# A helical minibinder against an AraC family regulatory protein

The binder covers a largely helical surface on an AraC family regulatory protein from Enterobacteriaceae, where phenylalanine and leucine side chains lie beside a more polar edge. The target sequence may represent one domain of the protein, and the binder is a 67-residue, three-helix miniprotein. All structures and binding effects described here are computed, not measured.

Target sequence: MFRPLMVRLCAGTDNGHGETGPENPFLTFALVSAFCEQDIFFPFLKTCLKQSMADQVATVINRNVSENWTIHRVASELYVSVSLLKKKLKEENTSYTRILLECRMKKASELIVMQEGAVKKVAYQCGYSSVPYFISQFRKYYGYTPSRCRPDGNLF

Starting binder: PSKEEKFEEIMSVKAEMNRIVEESGGEPSEESRSKFRYNLNKLMALLEKLSEEEMEEYFEMQRARAQ

This is the structural model for those sequences.
Amino acid sequence: MFRPLMVRLCAGTDNGHGETGPENPFLTFALVSAFCEQDIFFPFLKTCLKQSMADQVATVINRNVSENWTIHRVASELYVSVSLLKKKLKEENTSYTRILLECRMKKASELIVMQEGAVKKVAYQCGYSSVPYFISQFRKYYGYTPSRCRPDGNLF
Amino acid sequence: PSKEEKFEEIMSVKAEMNRIVEESGGEPSEESRSKFRYNLNKLMALLEKLSEEEMEEYFEMQRARAQ
């Protein structure tokens, strides 16, 4: 008698407000609960269903911002296709490139405030192989260069 | 992949998800949450590949094993 549950999950929700199939949070919750049968995993499931795709991508990148995080690597870490990842990010009014930039720029700002020394070191720690490119991207993102972020040692 | 291979992979993912929850207790770490997310996405992808007939067979098999 659980076949009708799968049909309902795949058929979508009333009014079409939710997305059809496994992407519907409530139907996904019901499906996973039927398979796993343990109430104690409820907090895990609620957390997962509340995460946007952008949040999931950022979480992966933030494990080590300096890594060469291609969209294919991140999609693999999330066990989703690149096409689904792109579709979801577009629906969330963002892009992989924007999220990667945001993660790297946030890390860069933190490192610059906390570090005495070379902008070059910060660039590499944020995954940039070109210091001039890093400075250009930082300035585009923040409106000022890294050397203007903190009191001068070498960086002012 | 055969039906049996699909069922085995689904059971493996389900077991891993249960293990993550049991090991974490009431306060999951960020690492445990990430592993759970990976397996949840994998489980959903595997289930989407089952036909209605295969899905019914999987549930009947699980019912027979549980009780």

Changes are always made in the binder. Each variant is built on, and compared with, the best design so far, called the parent.

## The first loop and the second helix

With P28Q, the design is predicted to bind better. Pro28, in the loop after the binder's first helix, rests against target Phe44. Glutamine keeps that contact and adds hydrogen bonds to target Thr47 and the backbone of Pro43, which proline's side chain cannot make. These probably outweigh the loss of a distant contact between binder Phe59 and target Phe2. The variant becomes the parent.

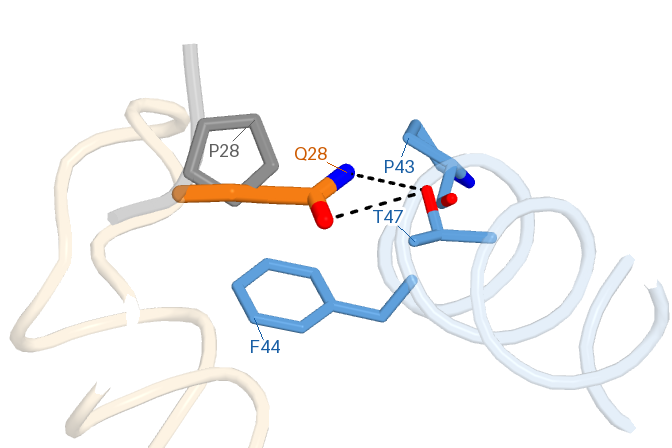
P28Q beside target Pro43, Phe44 and Thr47, with the old side chain gray, the new one orange and target residues blue. These views use one predicted model apiece and draw its polar contacts as dashes; the discussion ignores those that don't recur across predictions.

K42E is predicted to be severely damaging and is dropped. Lys42, in the second helix, lies against target Tyr79, but with glutamate the complex cannot be modelled reliably. A long, positively charged side chain may suit the aromatic ring better than a shorter, negative one.

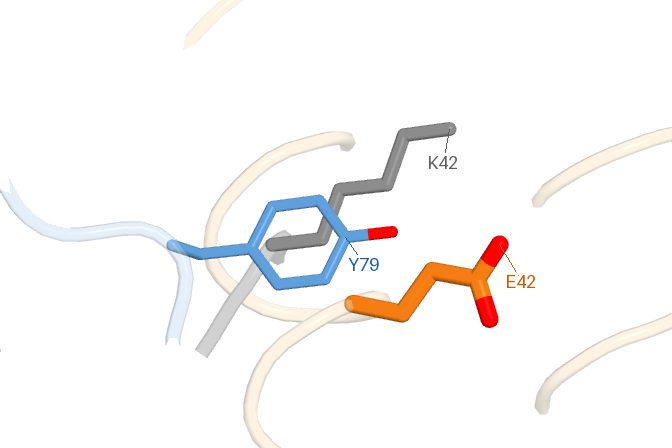
K42E next to target Tyr79.

The R37K variant is expected to be a much weaker binder, and the parent stays. Arg37, also in the second helix, packs against target Cys48 and Gln56 and hydrogen-bonds to Gln51 and the Cys48 backbone. Lysine yields no dependable binding arrangement despite keeping the charge, which suggests that arginine's broad, flat end matters.

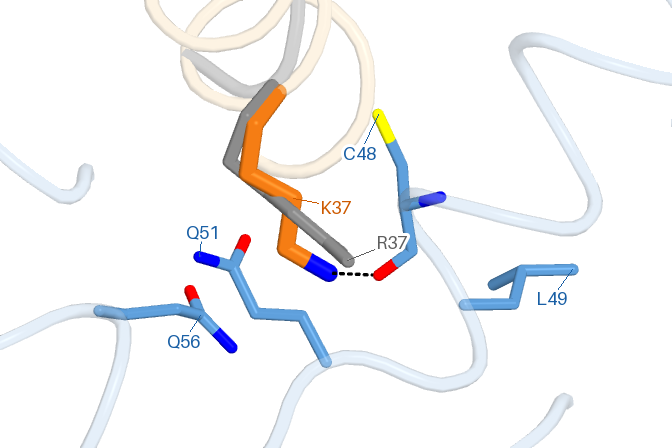
R37K among target Cys48, Leu49, Gln51 and Gln56.

## Contacts across the three helices

Together, K14M and M44N are expected to enhance affinity, and both are carried forward. In the first helix, Lys14 leans on target Phe35, whereas methionine only grazes Leu31, Phe35 and Cys36. In the second, Met44 meets target Thr28, whereas asparagine just brushes Glu23. These faint contacts do not explain the gain, and neither change can be credited alone.

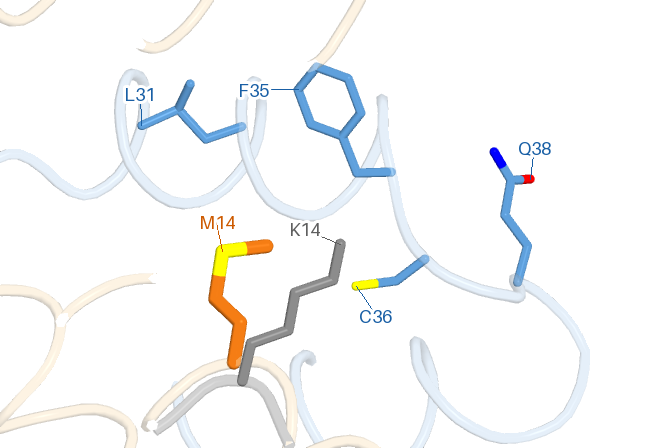
K14M near target Leu31, Phe35, Cys36 and Gln38.

The third-helix pair E56D and F59Y is predicted to be tolerated, with no clear gain, so it is not kept. Binder Glu56 has no stable partner, and aspartate only skims target Phe26. Position 59 stays aromatic and trades target Phe2 for Phe29, while binder Met17 picks up target Phe35.

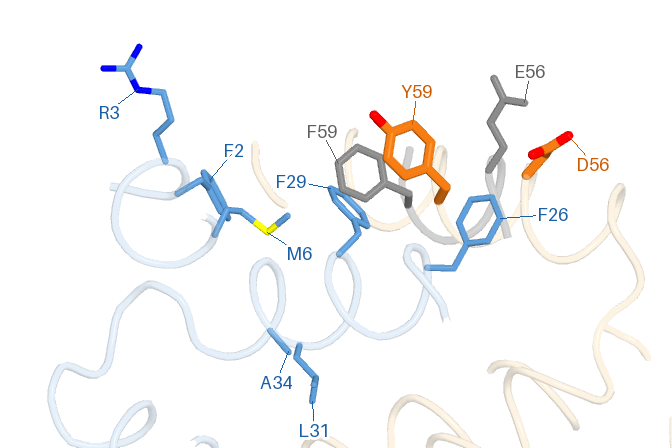
E56D and F59Y with target residues including Phe2, Phe26 and Phe29.

A variant combining M17K and F36V ranks lower and is set aside. Position 17, in the first helix, contacts target Phe41 as either residue. Phe36, in the second, spans target Phe41, Phe44, Leu45 and Cys48, but the smaller valine reaches only Phe44. Binder Ser24 also loses its packing on Phe44. Poorer coverage of this hydrophobic patch is a likely cause, although the lysine may contribute.

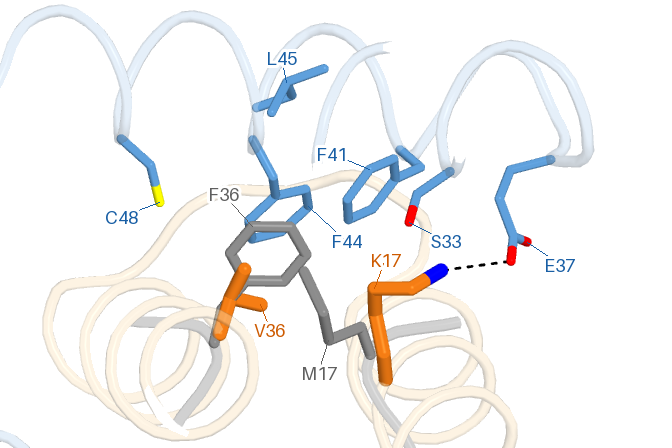
M17K and F36V with target residues including Phe41, Phe44, Leu45 and Cys48.

## Around target Cys48 and Leu31

R37F is predicted to bind far better and becomes the parent. Arginine's hydrogen bonds to target Gln51, Gln56 and the Cys48 backbone give way to a ring packed against all three residues and Thr59. The binder shifts, bringing its Glu30 against target Thr59, Asn62 and Arg63. It gives up the bond from its Gln28 to the target Pro43 backbone, along with the packing of its Ser24 on Phe44 and Leu40 on Leu45. Covering this partly polar site with a flat ring appears to be worth more than the lost bonds.

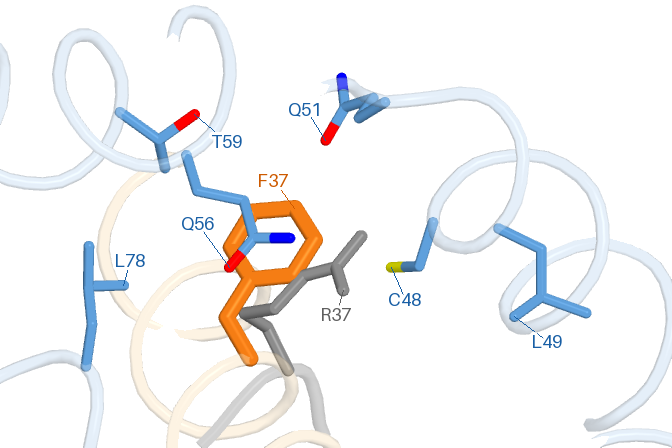
R37F with target residues including Cys48, Gln51, Gln56 and Thr59.

F37N ranks far lower, so phenylalanine stays. Asparagine still touches target Cys48 and Gln56 and hydrogen-bonds to Gln51, but misses Thr59. The binder moves, separating its Met17, Asn18 and Glu30 from target Leu31, Phe35 and Asn62, respectively. A small polar group seems unable to replace the ring's packing.

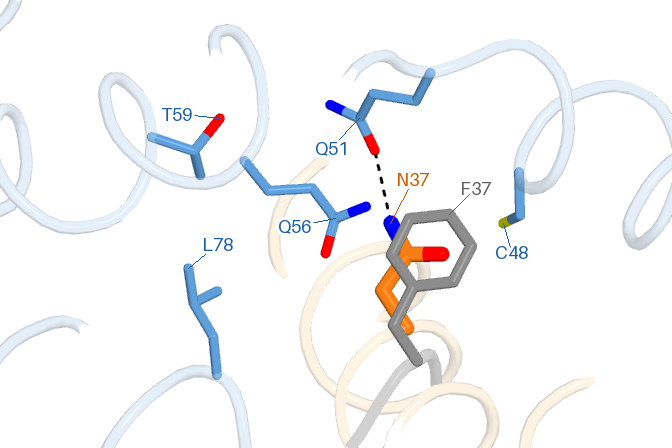
F37N among target Cys48, Gln51, Gln56, Thr59 and Leu78.

M17I is expected to reduce affinity and is not retained. In this parent, binder Met17 packs against target Leu31, which the shorter, branched isoleucine hardly reaches. Binder Ser34 loses a hydrogen bond to target Arg63, while binder Arg33 gains one to Gln51. Methionine's length and flexibility probably help it span the gap.

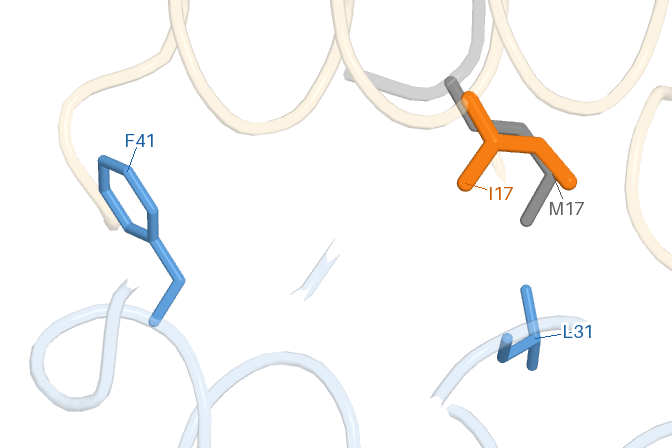
M17I near target Leu31 and Phe41.

F37G is predicted to bind much worse and is discarded. Without a side chain, the position keeps only a trace of contact with target Cys48. Binder Glu30 loses target Asn62 and Arg63, and the salt bridge from binder Glu31 to Arg63 disappears. Contacts gained around target Pro43, Phe44 and Thr47 apparently cannot make up for the vacated site.

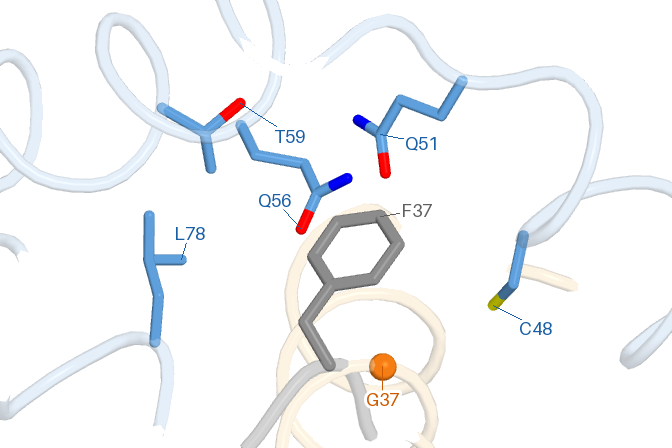
F37G with target Cys48, Gln51, Gln56, Thr59 and Leu78.

## The margins and center of the interface

E48P ranks about level with the parent, which is retained. Glu48, late in the binder's second helix, only grazes target Asn24, and proline has no steady partner. Proline often disrupts helices, but may cost little this close to the end of one.

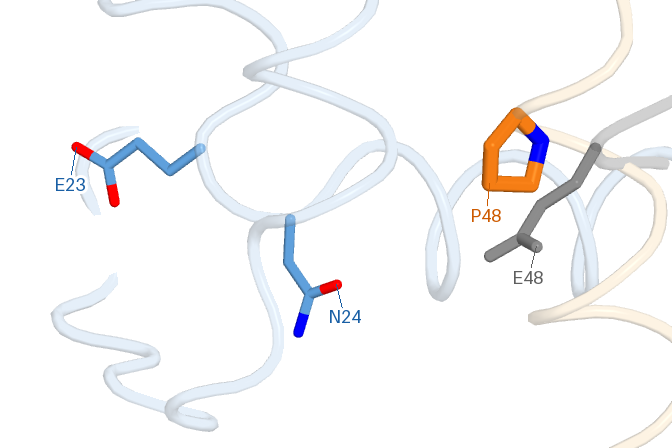
E48P near target Glu23 and Asn24.

S32A is predicted to be tolerated without improving binding, and is not adopted. Near the start of the second helix, serine's slight contact with target Phe44 becomes firmer packing with alanine. Binder Met55 meanwhile loses target Phe26, so the small differences may cancel.

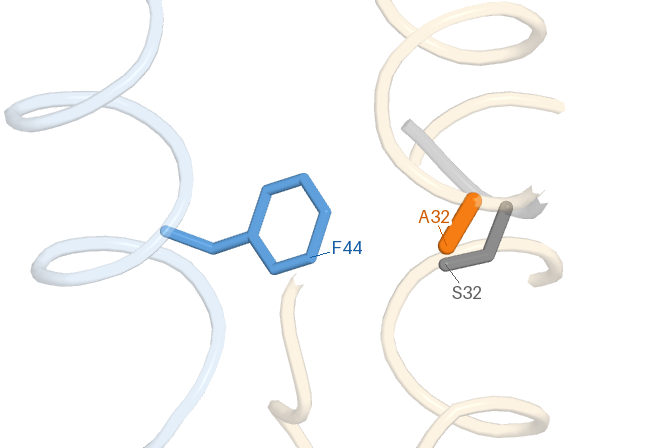
S32A beside target Phe44.

With F59M, expected affinity is essentially unchanged, and the parent stands. Binder Phe59 covers target Phe26, Phe29 and Ala30. Methionine settles on Leu27 instead, a contact that binder Leu40 loses, and binder Arg33 gains a hydrogen bond to target Gln51. As with tyrosine earlier, this third-helix position seems able to find alternative hydrophobic partners.

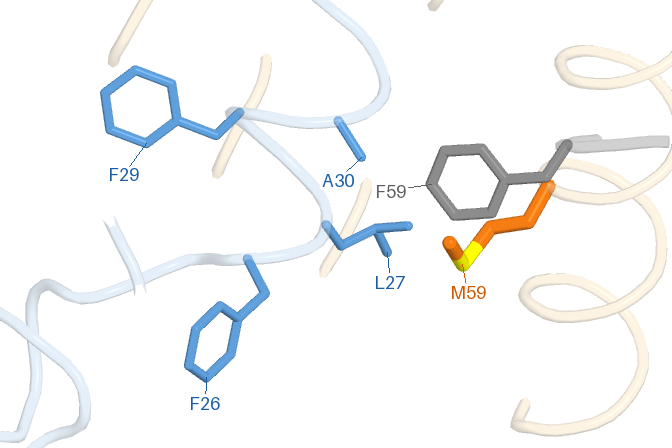
F59M with target Phe26, Leu27, Phe29 and Ala30.

The combination of F37W and L47F is expected to be a weaker binder, and neither change is kept. Tryptophan packs on target Cys48, Gln51 and Gln56 and hydrogen-bonds to Gln51, but lacks phenylalanine's contact with Thr59. At binder position 47, phenylalanine retains leucine's contact with target Leu27 and adds Ala30. Either larger side chain may fit less well, and their effects cannot be separated.

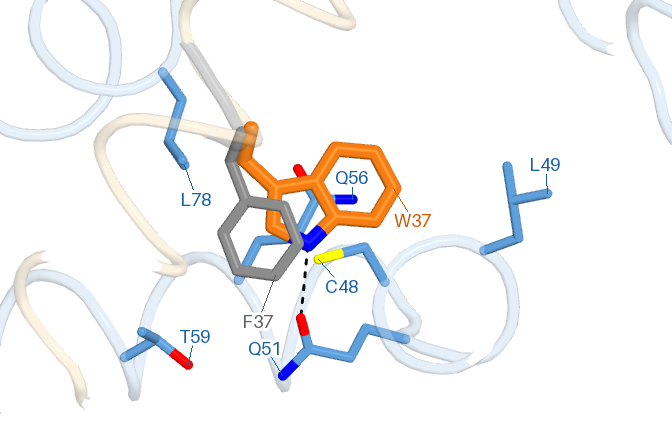
F37W with target residues including Cys48, Gln51, Gln56 and Thr59.

E48D is predicted to be neutral and is not carried forward. Aspartate turns glutamate's glancing contact with target Asn24 into a hydrogen bond. A bond at this edge probably competes with water and adds little, consistent with the tolerance of proline here.

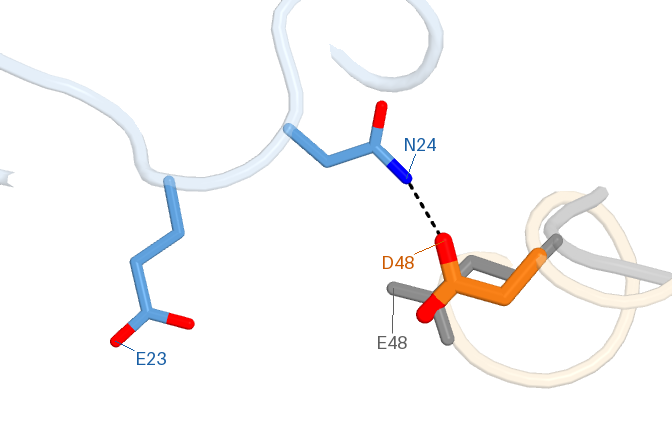
E48D near target Glu23 and Asn24.

## The aromatic patch and the Tyr79 loop

V21L ranks lower, and valine stays. Val21, in the first helix, nestles against target Ile40, Phe41 and Phe44, whereas leucine exchanges Ile40 for Phe35. Binder Met14, Phe36 and Leu43 lose their contacts with target Phe35, Phe41 and Leu31, respectively. The longer side chain seems to disturb the packing around it.

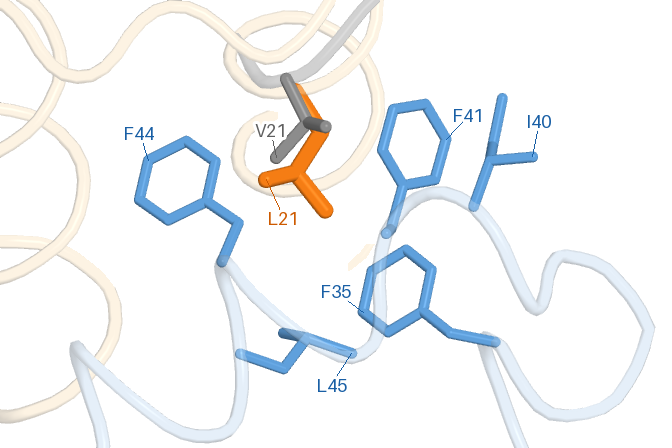
V21L among target Phe35, Ile40, Phe41, Phe44 and Leu45.

S24N with F36G is expected to reduce affinity, so the parent is unchanged. Binder Ser24 only skims target Phe44, and asparagine makes no lasting contact. Glycine at 36 gives up target Phe41, Leu45 and Cys48 and scarcely meets Phe44. The binder shifts, losing contacts with target Leu31, Phe35 and Thr59 while gaining others. The missing ring is the likelier cause, though this pair does not isolate it.

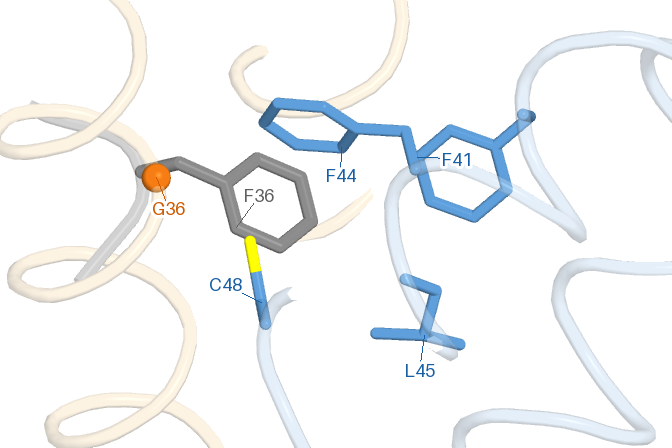
F36G with target Phe41, Phe44, Leu45 and Cys48.

Paired in the second helix, N41T and A45M are predicted to be highly damaging and are dropped. Binder Asn41 hydrogen-bonds to target Gln56 and the Leu78 backbone and packs against Tyr79 and Val80, while binder Ala45 lightly touches Tyr79. No reliable complex emerges for the variant. Threonine may fail to reproduce the bonds, methionine may crowd Tyr79, or both.

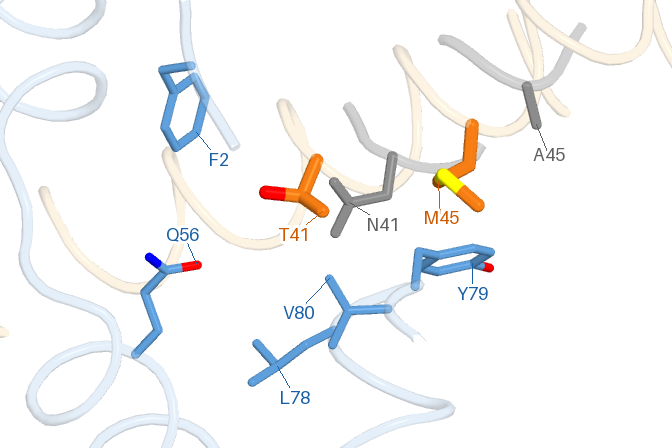
N41T and A45M with target residues including Gln56, Leu78, Tyr79 and Val80.

F36E is predicted to bind worse and is not kept. Of the ring's partners, target Phe41, Phe44, Leu45 and Cys48, glutamate retains only Phe44. The binder shifts, and its Met17, Gln28 and Arg33 lose their links to target Leu31, Phe44 and Thr59, respectively. This single change agrees with the valine and glycine variants in suggesting that the patch needs a large nonpolar side chain.

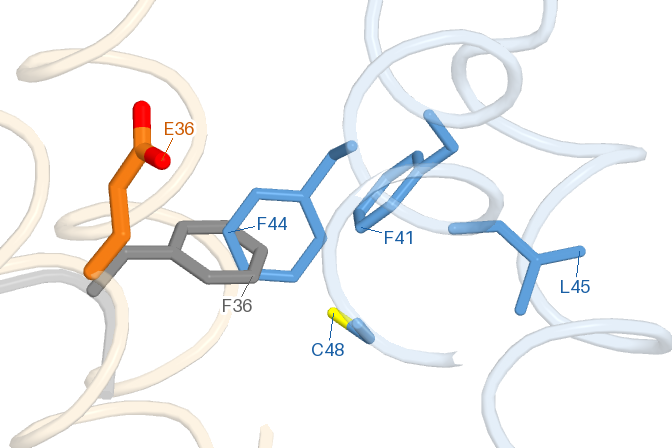
F36E with target Phe41, Phe44, Leu45 and Cys48.

## The resulting design

The best design carries K14M, P28Q, R37F and M44N. It ranks far higher than the starting binder, and its interface is predicted with confidence.

Its sequence: PSKEEKFEEIMSVMAEMNRIVEESGGEQSEESRSKFFYNLNKLNALLEKLSEEEMEEYFEMQRARAQ

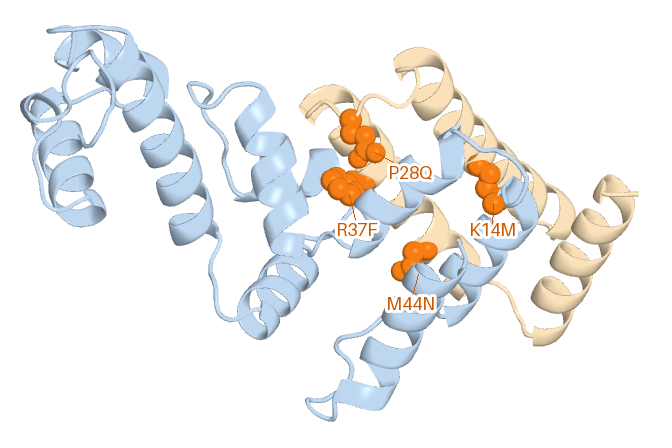
The whole final complex, with the target pale blue, the binder pale orange and side chains that differ from the start as orange spheres.

## What the target wants from a binder

The predictions favor an interface built on the binder's second helix, with phenylalanine at 36 over target Phe41, Phe44, Leu45 and Cys48, and another at 37 against Cys48, Gln51, Gln56 and Thr59. Beside them, they favor a compact valine at 21, a long, flexible methionine at 17 and a glutamine at 28 that hydrogen-bonds to target Thr47. Met14 and Asn44 are supported only as a pair.

At the target's Tyr79 loop, the predictions favor keeping binder Lys42, together with the hydrogen-bonding Asn41 and small Ala45, the last two having been changed only jointly. Binder positions 32, 48, 56 and 59 accept the substitutions tried, with no clear benefit. The computed outcomes argue against small or charged replacements for either central phenylalanine, extra length at 21, early branching at 17 and a negative charge at 42.